Nanobody variants against Arabidopsis GET4

The target is protein GET4 (MDC12.19) from Arabidopsis thaliana.

Target sequence: MSRERIKRELPPVQEHIDKLRKVIEEGNYYGALQMYKSISARYVTAQRFSEALDILFSGACIELEHGLVNCGADLAILFVDTLVKAKSPCNDETLDRIRCIFKLFPRVPVPPHLVDVSDDEDVQNLQESLGEARSRVENLTSFLRAAIKWSAEFGGPRTGYPELHAMLGDYLYTECPELDMVRISRHFVRAEDPEKFASMLVNFMGRCYPGEDDLAIARAVLMYLSMGNMKDANFMMDEIKKQAETKNPELSESDLIQFISYLLETLQRDALPLFNMLRVKYKSSIDRDQLLNELLDEIAERFYGVQRKNPLQGMFGDIFKMMG

Starting nanobody, numbered sequentially along the chain: EVQLVESGGGLVQAGGSLRLSCAASGFTFSEEAMGWYRQAPGKQRVVVATIFSGGFTKYSNSVKGRFTISRDNAKNTVYLQMNSLKPEDTAVYYCAAGMPQQIRKDYWGQGTQVTVSS

A model of the two together, with the target as the first chain:
């Protein structure tokens, strides 16, 4: 036996994990949370980041498995913070850990039959379920937003790793009780999967949301264009037109969709005056959503070099989009 | 229903080679980390090799340079090529789906025996 093995003062990481699992099984969830934080901090201070990450990953998983979403999310976020401190590269192992944690978040969609109830007790139960779903969404969003930021900083694409965007966008569309199509679209345009995004938008049009179908499509196409992504913008329009003939034929009558079609043609040319004329001609459609004007300003800057009046607005606009 | 079926085990002389296969079904194979584990008589089950969803691999120190884990997402199959086998490699080998330390009970295979004679 080497003297080095005898002189080690910290137990193996698995002994910490096993002890903390027993604390949780005894019902002391908050005590376990504080122990996870304290023990991982000792390893971080010693610059033993791999061990700190193992403890935090185990803790996030165990707390989530026991239904302790707030505790598990707290540890999941601390896990990502520790990746940043460790300067951990965006690699397959770490992405698989993030996916593992993501899959443990509870999936409790609102049952359809509860939305048709008239009993006061059933309405209160629905409101409580929506409150729990919103809290779950807030916890998951904080975790994945931190992971996206980490991936952009440590070896992933500057906009963040596409799969993380896809995970968050899909979760927000399928599990959130209130749809925020702007937020969902911001993630999907960064997910490098325009076919999935188009299918999601066609599904959205099949639900009962009158007056928003053309806005959702316009936002998606303009978001692609603001990133310089003509290929996916055109793919989106072609796919939506093809599928909408059967599901929402009224889209062909939308002035906003007509504007988008002309815009795509205009951006293939050095035609700033035509771009400006289209914005004037379709002003009433564009003004239905202030975001459309913001995106068009970004498009004008990217394609035609039009500078903004306020450079700080551009900087804060980028930060605001990442935060939203 | 998740199913993991190992094959390719058997008796082999020291210095020989075996290739294990694990056919998987009942989950999205391309999104899961996959691993090979082994359990010697009277010992705890331990990780041998892991292949992550993006294809990155990790090995235990005892098998590095001798064993190679691979996956074929089109066939939902993970492999373990075992070269330069030693008597110490004698164990039941298990395929599993998931991250190490987070493998669910029903995400384990039945195991295949590998025996390396001296």
């Amino acid at each position: 036996m080497s003297r080095e093995r005898i002189k080690r003062e910290l137990p193996p990481v698995q002994e910490h994990i096993d002890k903390l699992r027993k604390v949780i099984e005894e019902g002391n969830y908050y005590g376990a949370l504080q122990m996870y934080k304290s023990i991982s901090a000792r390893y971080v201070t010693a610059q033993r980041f791999s061990e700190a990450l193992d403890i935090l990953f185990s803790g996030a998983c165990i707390e989530l498995e026991h239904g302790l979403v707030n505790c598990g999310a707290d540890l999941a976020i601390l896990f990502v913070d520790t990746l940043v401190k460790a300067k951990s590269p965006c690699n397959d192992e770490t992405l698989d850990r993030i996916r593992c944690i993501f899959k443990l978040f509870p999936r409790v969609p609102v049952p359809p039959h509860l939305v048709d109830v008239s009993d006061d007790e059933d309405v209160q139960n629905l409101q409580e379920s929506l409150g729990e779903a919103r809290s779950r969404v807030e916890n998951l969003t904080s975790f994945l937003r931190a992971a996206i930021k980490w991936s952009a900083e440590f070896g992933g694409p500057r906009t963040g790793y596409p799969e993380l965007h896809a995970m968050l966008g899909d979760y927000l569309y399928t599990e959130c009780p209130e749809l925020d199509m702007v937020r969902i679209s911001r993630h999907f345009v960064r997910a490098e999967d325009p076919e999935k995004f188009a299918s999601m938008l066609v599904n959205f049009m099949g639900r009962c949301y009158p007056g928003e179908d053309d806005l959702a499509i316009a936002r998606a196409v303009l978001m692609y264009l603001s990133m310089g992504n003509m290929k996916d913008a055109n793919f989106m329009m072609d796919e939506i037109k093809k599928q909408a003939e059967t599901k929402n034929p009224e889209l062909s009558e939308s002035d906003l969709i007509q504007f988008i079609s002309y815009l795509l043609e205009t951006l293939q040319r050095d035609a700033l005056p035509l771009f400006n004329m289209l914005r004037v001609k379709y002003k009433s459609s564009i003004d239905r959503d202030q975001l459309l004007n913001e995106l068009l300003d970004e498009i004008a800057e990217r394609f035609y070099g039009v500078q903004r009046k306020n450079p700080l607005q551009g900087m804060f606009g980028d930060i605001f989009k990442m935060m939203g | 229903e998740v199913q993991l079926v190992e094959s390719g085990g058997g008796l082999v002389q020291a210095g020989g080679s075996l290739r294990l296969s694990c056919a998987a079904s009942g989950f999205t194979f391309s999104e899961e980390a996959m691993g090979w584990y082994r359990q010697a008589p009277g010992k705890q089950r331990v990780v041998v090799a892991t292949i992550f969803s993006g294809g990155f691999t990790k090995y235990s120190n005892s098998v590095k340079g001798r064993f190679t884990i691979s996956r074929d997402n089109a066939k939902n199959t993970v492999y373990l090529q075992m070269n330069s086998l030693k008597p110490e490699d004698t164990a039941v080998y298990y395929c599993a789906a998931g991250m190490p330390q987070q493998i669910r009970k029903d995400y384990w295979g039945q195991g295949t025996q590998v025996t390396v004679s001296s």

Every structure and outcome here is a computer prediction, with nothing measured in a lab.

1. What does P100R do in the binder's CDR3 loop? It is predicted to be deleterious. Pro100 only grazes the target's Phe57, whereas Arg100 lies against target Leu104, Phe105 and Pro106 and hydrogen bonds to the Leu104 backbone. The nanobody also sits differently, so proline may matter more for shaping the loop than for its own contact. The starting design stays.

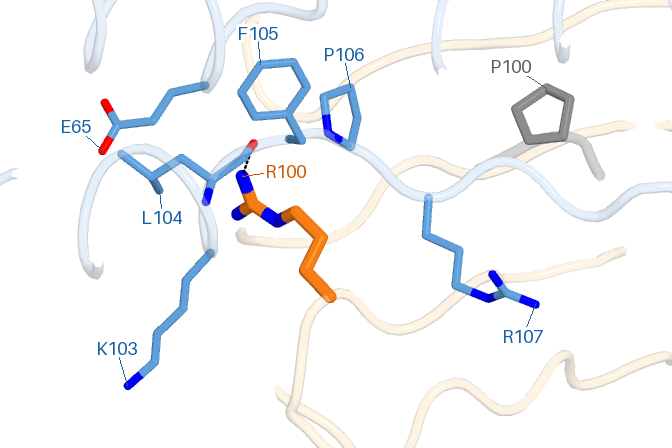
P100R, with the old side chain overlaid in gray, the new one in orange and target residues, including Leu104, Phe105 and Pro106, in blue. Dashes in these pictures mark polar contacts in a single prediction; a bond that most other predictions lack is treated as absent in the text.

2. How does G55H fare in CDR2? The replacement is predicted to be deleterious and is dropped. Gly55 hardly meets target Asp92, while His55 makes a backbone hydrogen bond to it. Elsewhere, binder Gly54 and Gln101 gain contacts, and binder Lys58 stops resting against target Glu93. These mixed changes do not clearly explain the result.

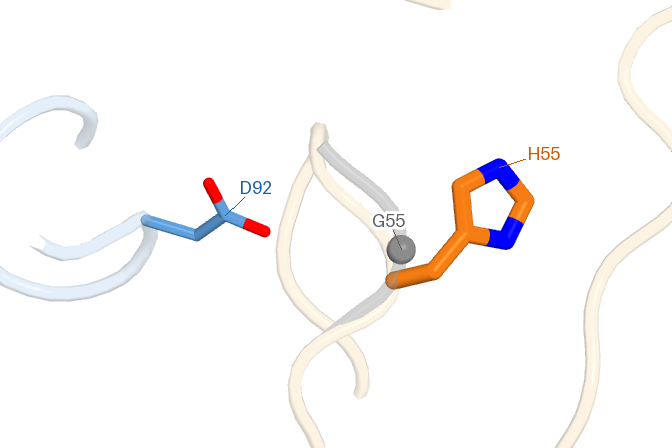
G55H beside target Asp92.

3. What follows from S53N, also in CDR2? It is predicted to be strongly deleterious. Ser53 hydrogen bonds to target Asp96 and Arg99, and also forms a backbone hydrogen bond with Asp96. With asparagine, the nanobody has no reliable placement. The longer amide may not fit the geometry that the small hydroxyl satisfies, and the replacement is discarded.

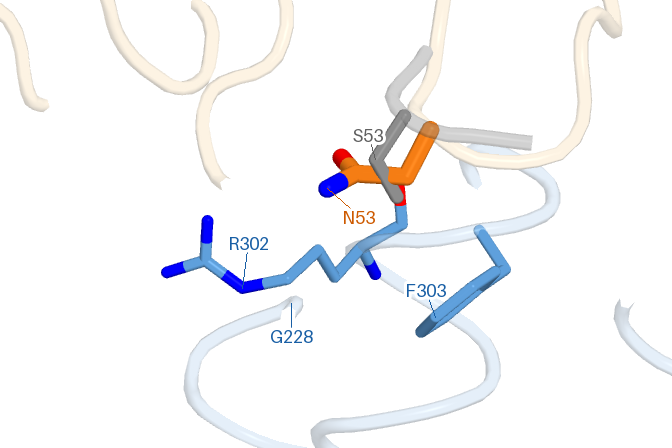
S53N, with the binders overlaid and target Gly228, Arg302 and Phe303 drawn.

4. And what about S53T at the same position? This is predicted to be beneficial, giving the best design so far. Thr53 preserves serine's hydrogen bonds to target Asp96 and Arg99 and adds packing against Asp96. Threonine carries its hydroxyl at the same distance from the backbone, so its extra methyl group probably fills space without disturbing the polar contacts.

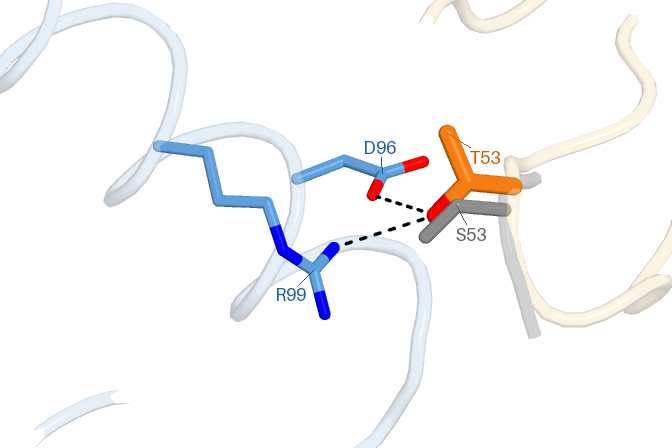
S53T with target Asp96 and Arg99.

5. With Thr53 carried forward, what is the effect of F52R in CDR2? The change is predicted to be strongly deleterious. Phe52 lies against target Asp92, Glu93 and Asp96, and the arginine variant cannot be placed with confidence. A positive charge might seem to suit this acidic patch, but those residues also offer carbon surfaces that a flat ring may cover better. Phe52 stays.

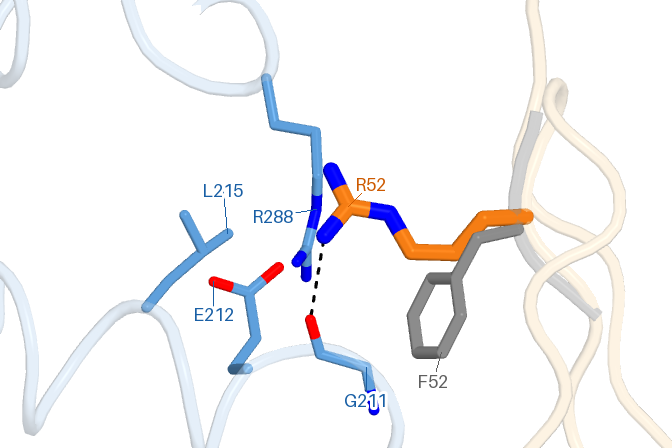
F52R in overlay, with target Gly211, Glu212, Leu215 and Arg288.

6. What happens with G54R+M99E, spanning CDR2 and CDR3? The pair is predicted to be strongly deleterious and is set aside. Gly54 only brushes target Asp92, while Met99 rests on target Phe57, Asp96 and Arg97. Afterward, no dependable arrangement emerges. Glutamate could be repelled by Asp96, or arginine could strain a turn that needs glycine, but the effects cannot be separated.

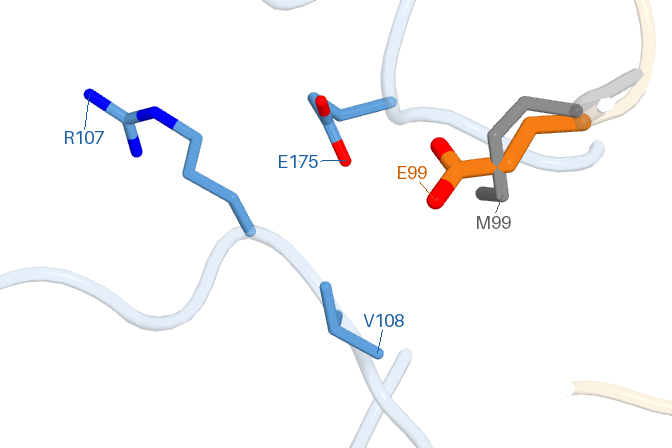
M99E in overlay, with target Arg107, Val108 and Glu175.

7. How does the design respond to F52L? This replacement is predicted to be strongly deleterious. The phenylalanine's packing on target Asp92, Glu93 and Asp96 gives way to an uncertain placement. Since leucine is also hydrophobic, the ring's size or flatness probably matters beyond its nonpolar character. Phe52 is retained.

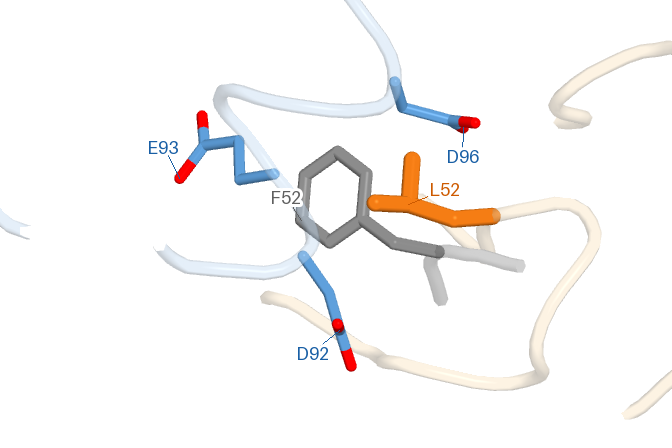
F52L with target Asp92, Glu93 and Asp96.

8. What comes of F52K+M99G? Together they are predicted to be strongly deleterious, and neither is kept. The binder gives up the ring over target Asp92, Glu93 and Asp96 and the side chain reaching target Phe57 and Arg97, and its position becomes unresolved. Lost packing in either loop could be responsible.

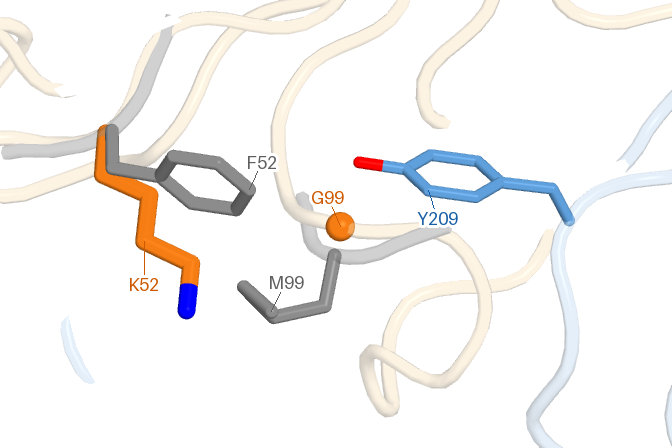
F52K+M99G in overlay, with target Tyr209.

9. What does M99I+Q101W do in CDR3? It is predicted to be beneficial, and both replacements join Thr53 in the best design so far. Ile99 keeps methionine's contacts with target Phe57, Asp96 and Arg97. Gln101 rests only on target Asp54, whereas Trp101 spreads across Val13, Gln14, Ile17, Asp54 and Phe57 and hydrogen bonds to Asp54. Binder Phe56 also gains contact with target Glu93. A broad indole with a hydrogen bond donor plausibly suits this partly nonpolar surface, though neither replacement is tested alone.

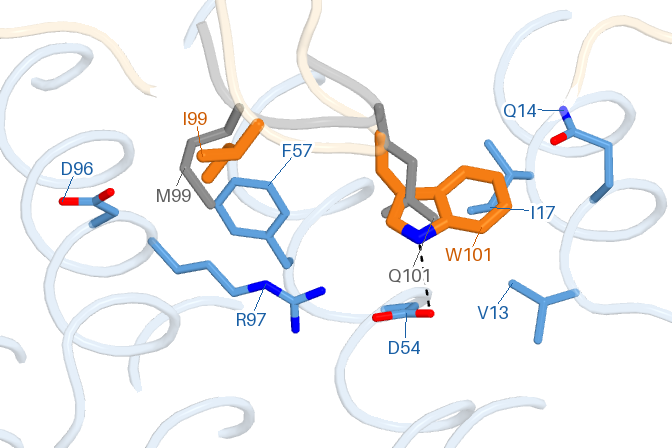
M99I+Q101W among target Val13, Gln14, Ile17, Asp54, Phe57, Asp96 and Arg97.

10. How does F52I+I99M compare with that design? It is predicted to be strongly deleterious and is not adopted. Phe52's contacts with the acidic patch and Ile99's around target Phe57 give way to a complex too uncertain to interpret. Methionine fits at binder position 99 in earlier designs, so suspicion falls mainly on exchanging the ring for branched isoleucine.

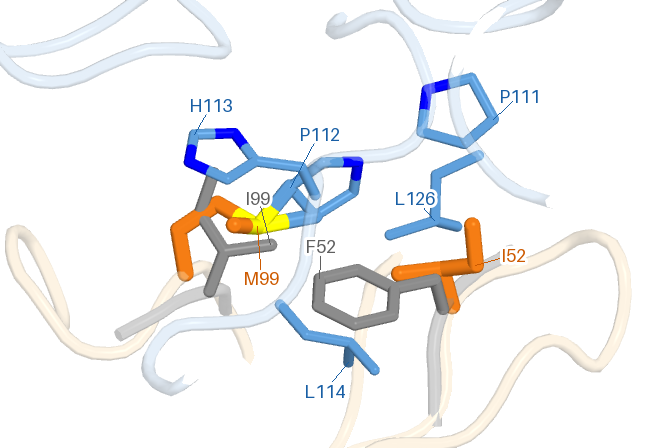
F52I+I99M in overlay, with target Pro111, Pro112, His113, Leu114 and Leu126.

11. What about F52M+I99M? This pair is also predicted to be strongly deleterious. Both original side chains lean on target Asp96 and its surroundings, while the variant finds no convincing position. Flexible methionine seems unable to stand in for the rigid ring, although the change at position 99 may contribute. Phe52 and Ile99 remain.

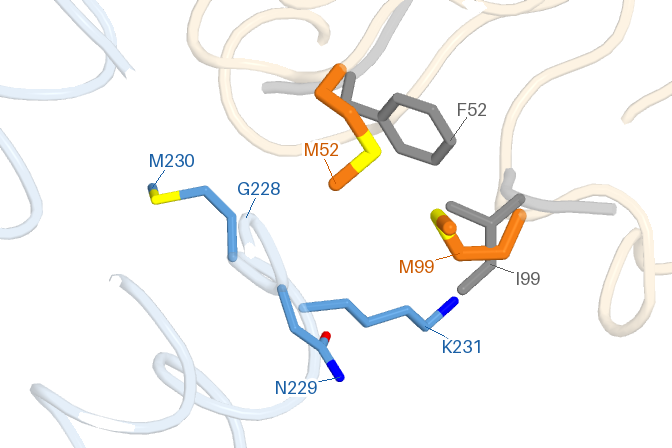
F52M+I99M in overlay, with target Gly228, Asn229, Met230 and Lys231.

12. Where does G55Y+W101Q lead? The combination is predicted to be strongly deleterious and is dropped. Gly55's light touch on target Asp92 and Trp101's broad contact around target Ile17 and Asp54 disappear as the nanobody shifts. Tyr55 merely skims target Asp270 and Phe303, and Gln101 target Gln307. Removing the indole, crowding the CDR2 turn, or both could explain this.

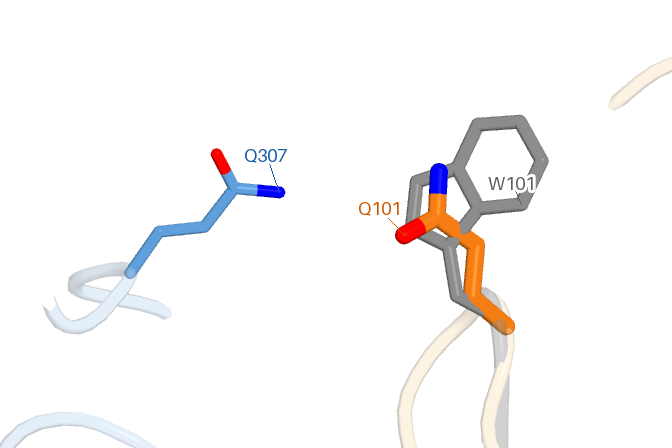
W101Q in overlay, with target Gln307.

13. What is the effect of F56S+Q102Y, in CDR2 and CDR3? It is predicted to be strongly beneficial, and both replacements enter the best design so far. Ser56 loses phenylalanine's contact with target Glu93, but keeps the packing and backbone hydrogen bond with Asp92 and adds a side-chain hydrogen bond there. Tyr102 retains glutamine's contacts with target Phe57, Cys61 and Cys100 and its hydrogen bond to Glu65, while extending the packing to Ile62, Glu65 and Leu104. Binder Trp101 gains a backbone hydrogen bond to target Ser58. Serine appears to suit the carboxylate, and tyrosine a hydrophobic patch with an acidic edge, but the credit cannot be divided.

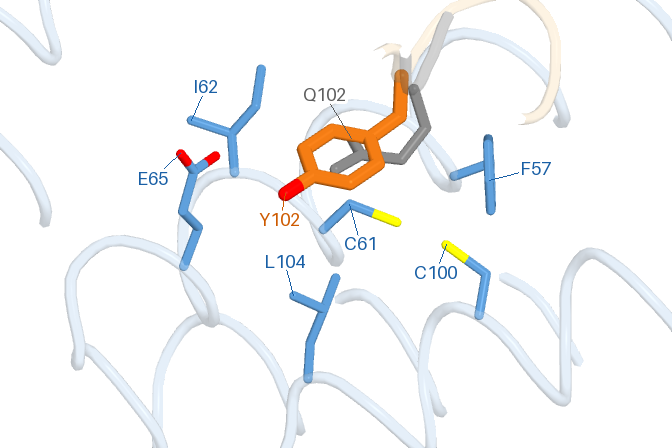
Q102Y with target Phe57, Cys61, Ile62, Glu65, Cys100 and Leu104.

14. How does F52R+W101Y fare on this background? It is predicted to be strongly deleterious, so neither replacement is carried forward. Arg52 forms salt bridges with target Asp92 and Asp96, but keeps the ring's packing only at Asp92 and sits near the target's positively charged Arg99. Binder Thr53 loses its hydrogen bonds and packing with Asp96. Tyr101 keeps much of tryptophan's footprint but loses target Gln14 and the hydrogen bond to Asp54. These losses apparently outweigh the salt bridges and a new contact between binder Arg104 and target Glu65.

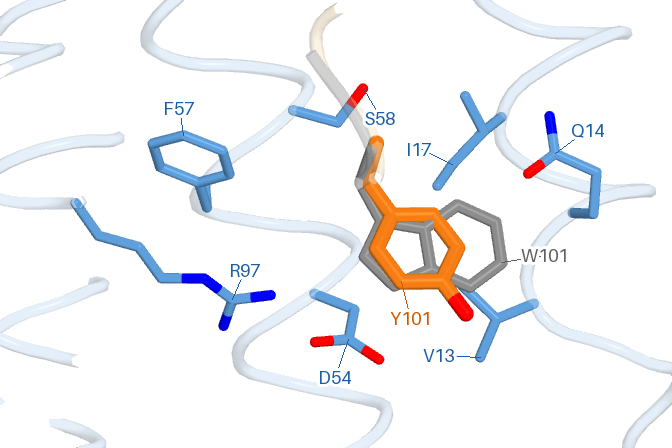
W101Y with target Val13, Gln14, Ile17, Asp54, Phe57, Ser58 and Arg97.

The best design overall comes from round 13. It carries S53T+F56S+M99I+Q101W+Q102Y, and its confidently modelled interface is predicted to be far better than the starting one.

Final sequence: EVQLVESGGGLVQAGGSLRLSCAASGFTFSEEAMGWYRQAPGKQRVVVATIFTGGSTKYSNSVKGRFTISRDNAKNTVYLQMNSLKPEDTAVYYCAAGIPWYIRKDYWGQGTQVTVSS

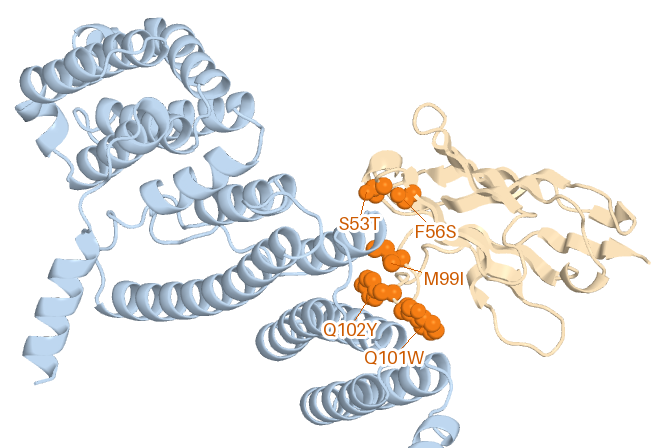
The final complex, with the target pale blue, the binder pale orange and side chains that differ from the start as orange spheres.

In CDR2, the predictions favor a ring and small hydroxyl side chains. Phe52 covers target Asp92, Glu93 and Asp96, Thr53 hydrogen bonds to target Asp96 and Arg99, and Ser56 to Asp92. Salt bridges from binder Lys58 to target Glu93 and from binder Glu31 to target Lys103 accompany them, though neither position is varied.

In CDR3, they favor hydrophobic bulk with well-placed polar groups: Ile99 against target Phe57, Trp101 across target Val13, Ile17 and Asp54, and Tyr102 reaching from the patch around target Cys61 and Cys100 to Glu65. The support for these residues, as for Ser56, comes from paired replacements.

The predictions argue against charged or aliphatic residues at binder position 52, asparagine at 53, histidine at 55 and arginine at 100. Less certainly, they disfavor arginine at 54, tyrosine at 55, glutamate or glycine at 99, and smaller side chains at 101. Even on this target's acidic patch, they favor close packing and hydrogen bonds over added positive charge.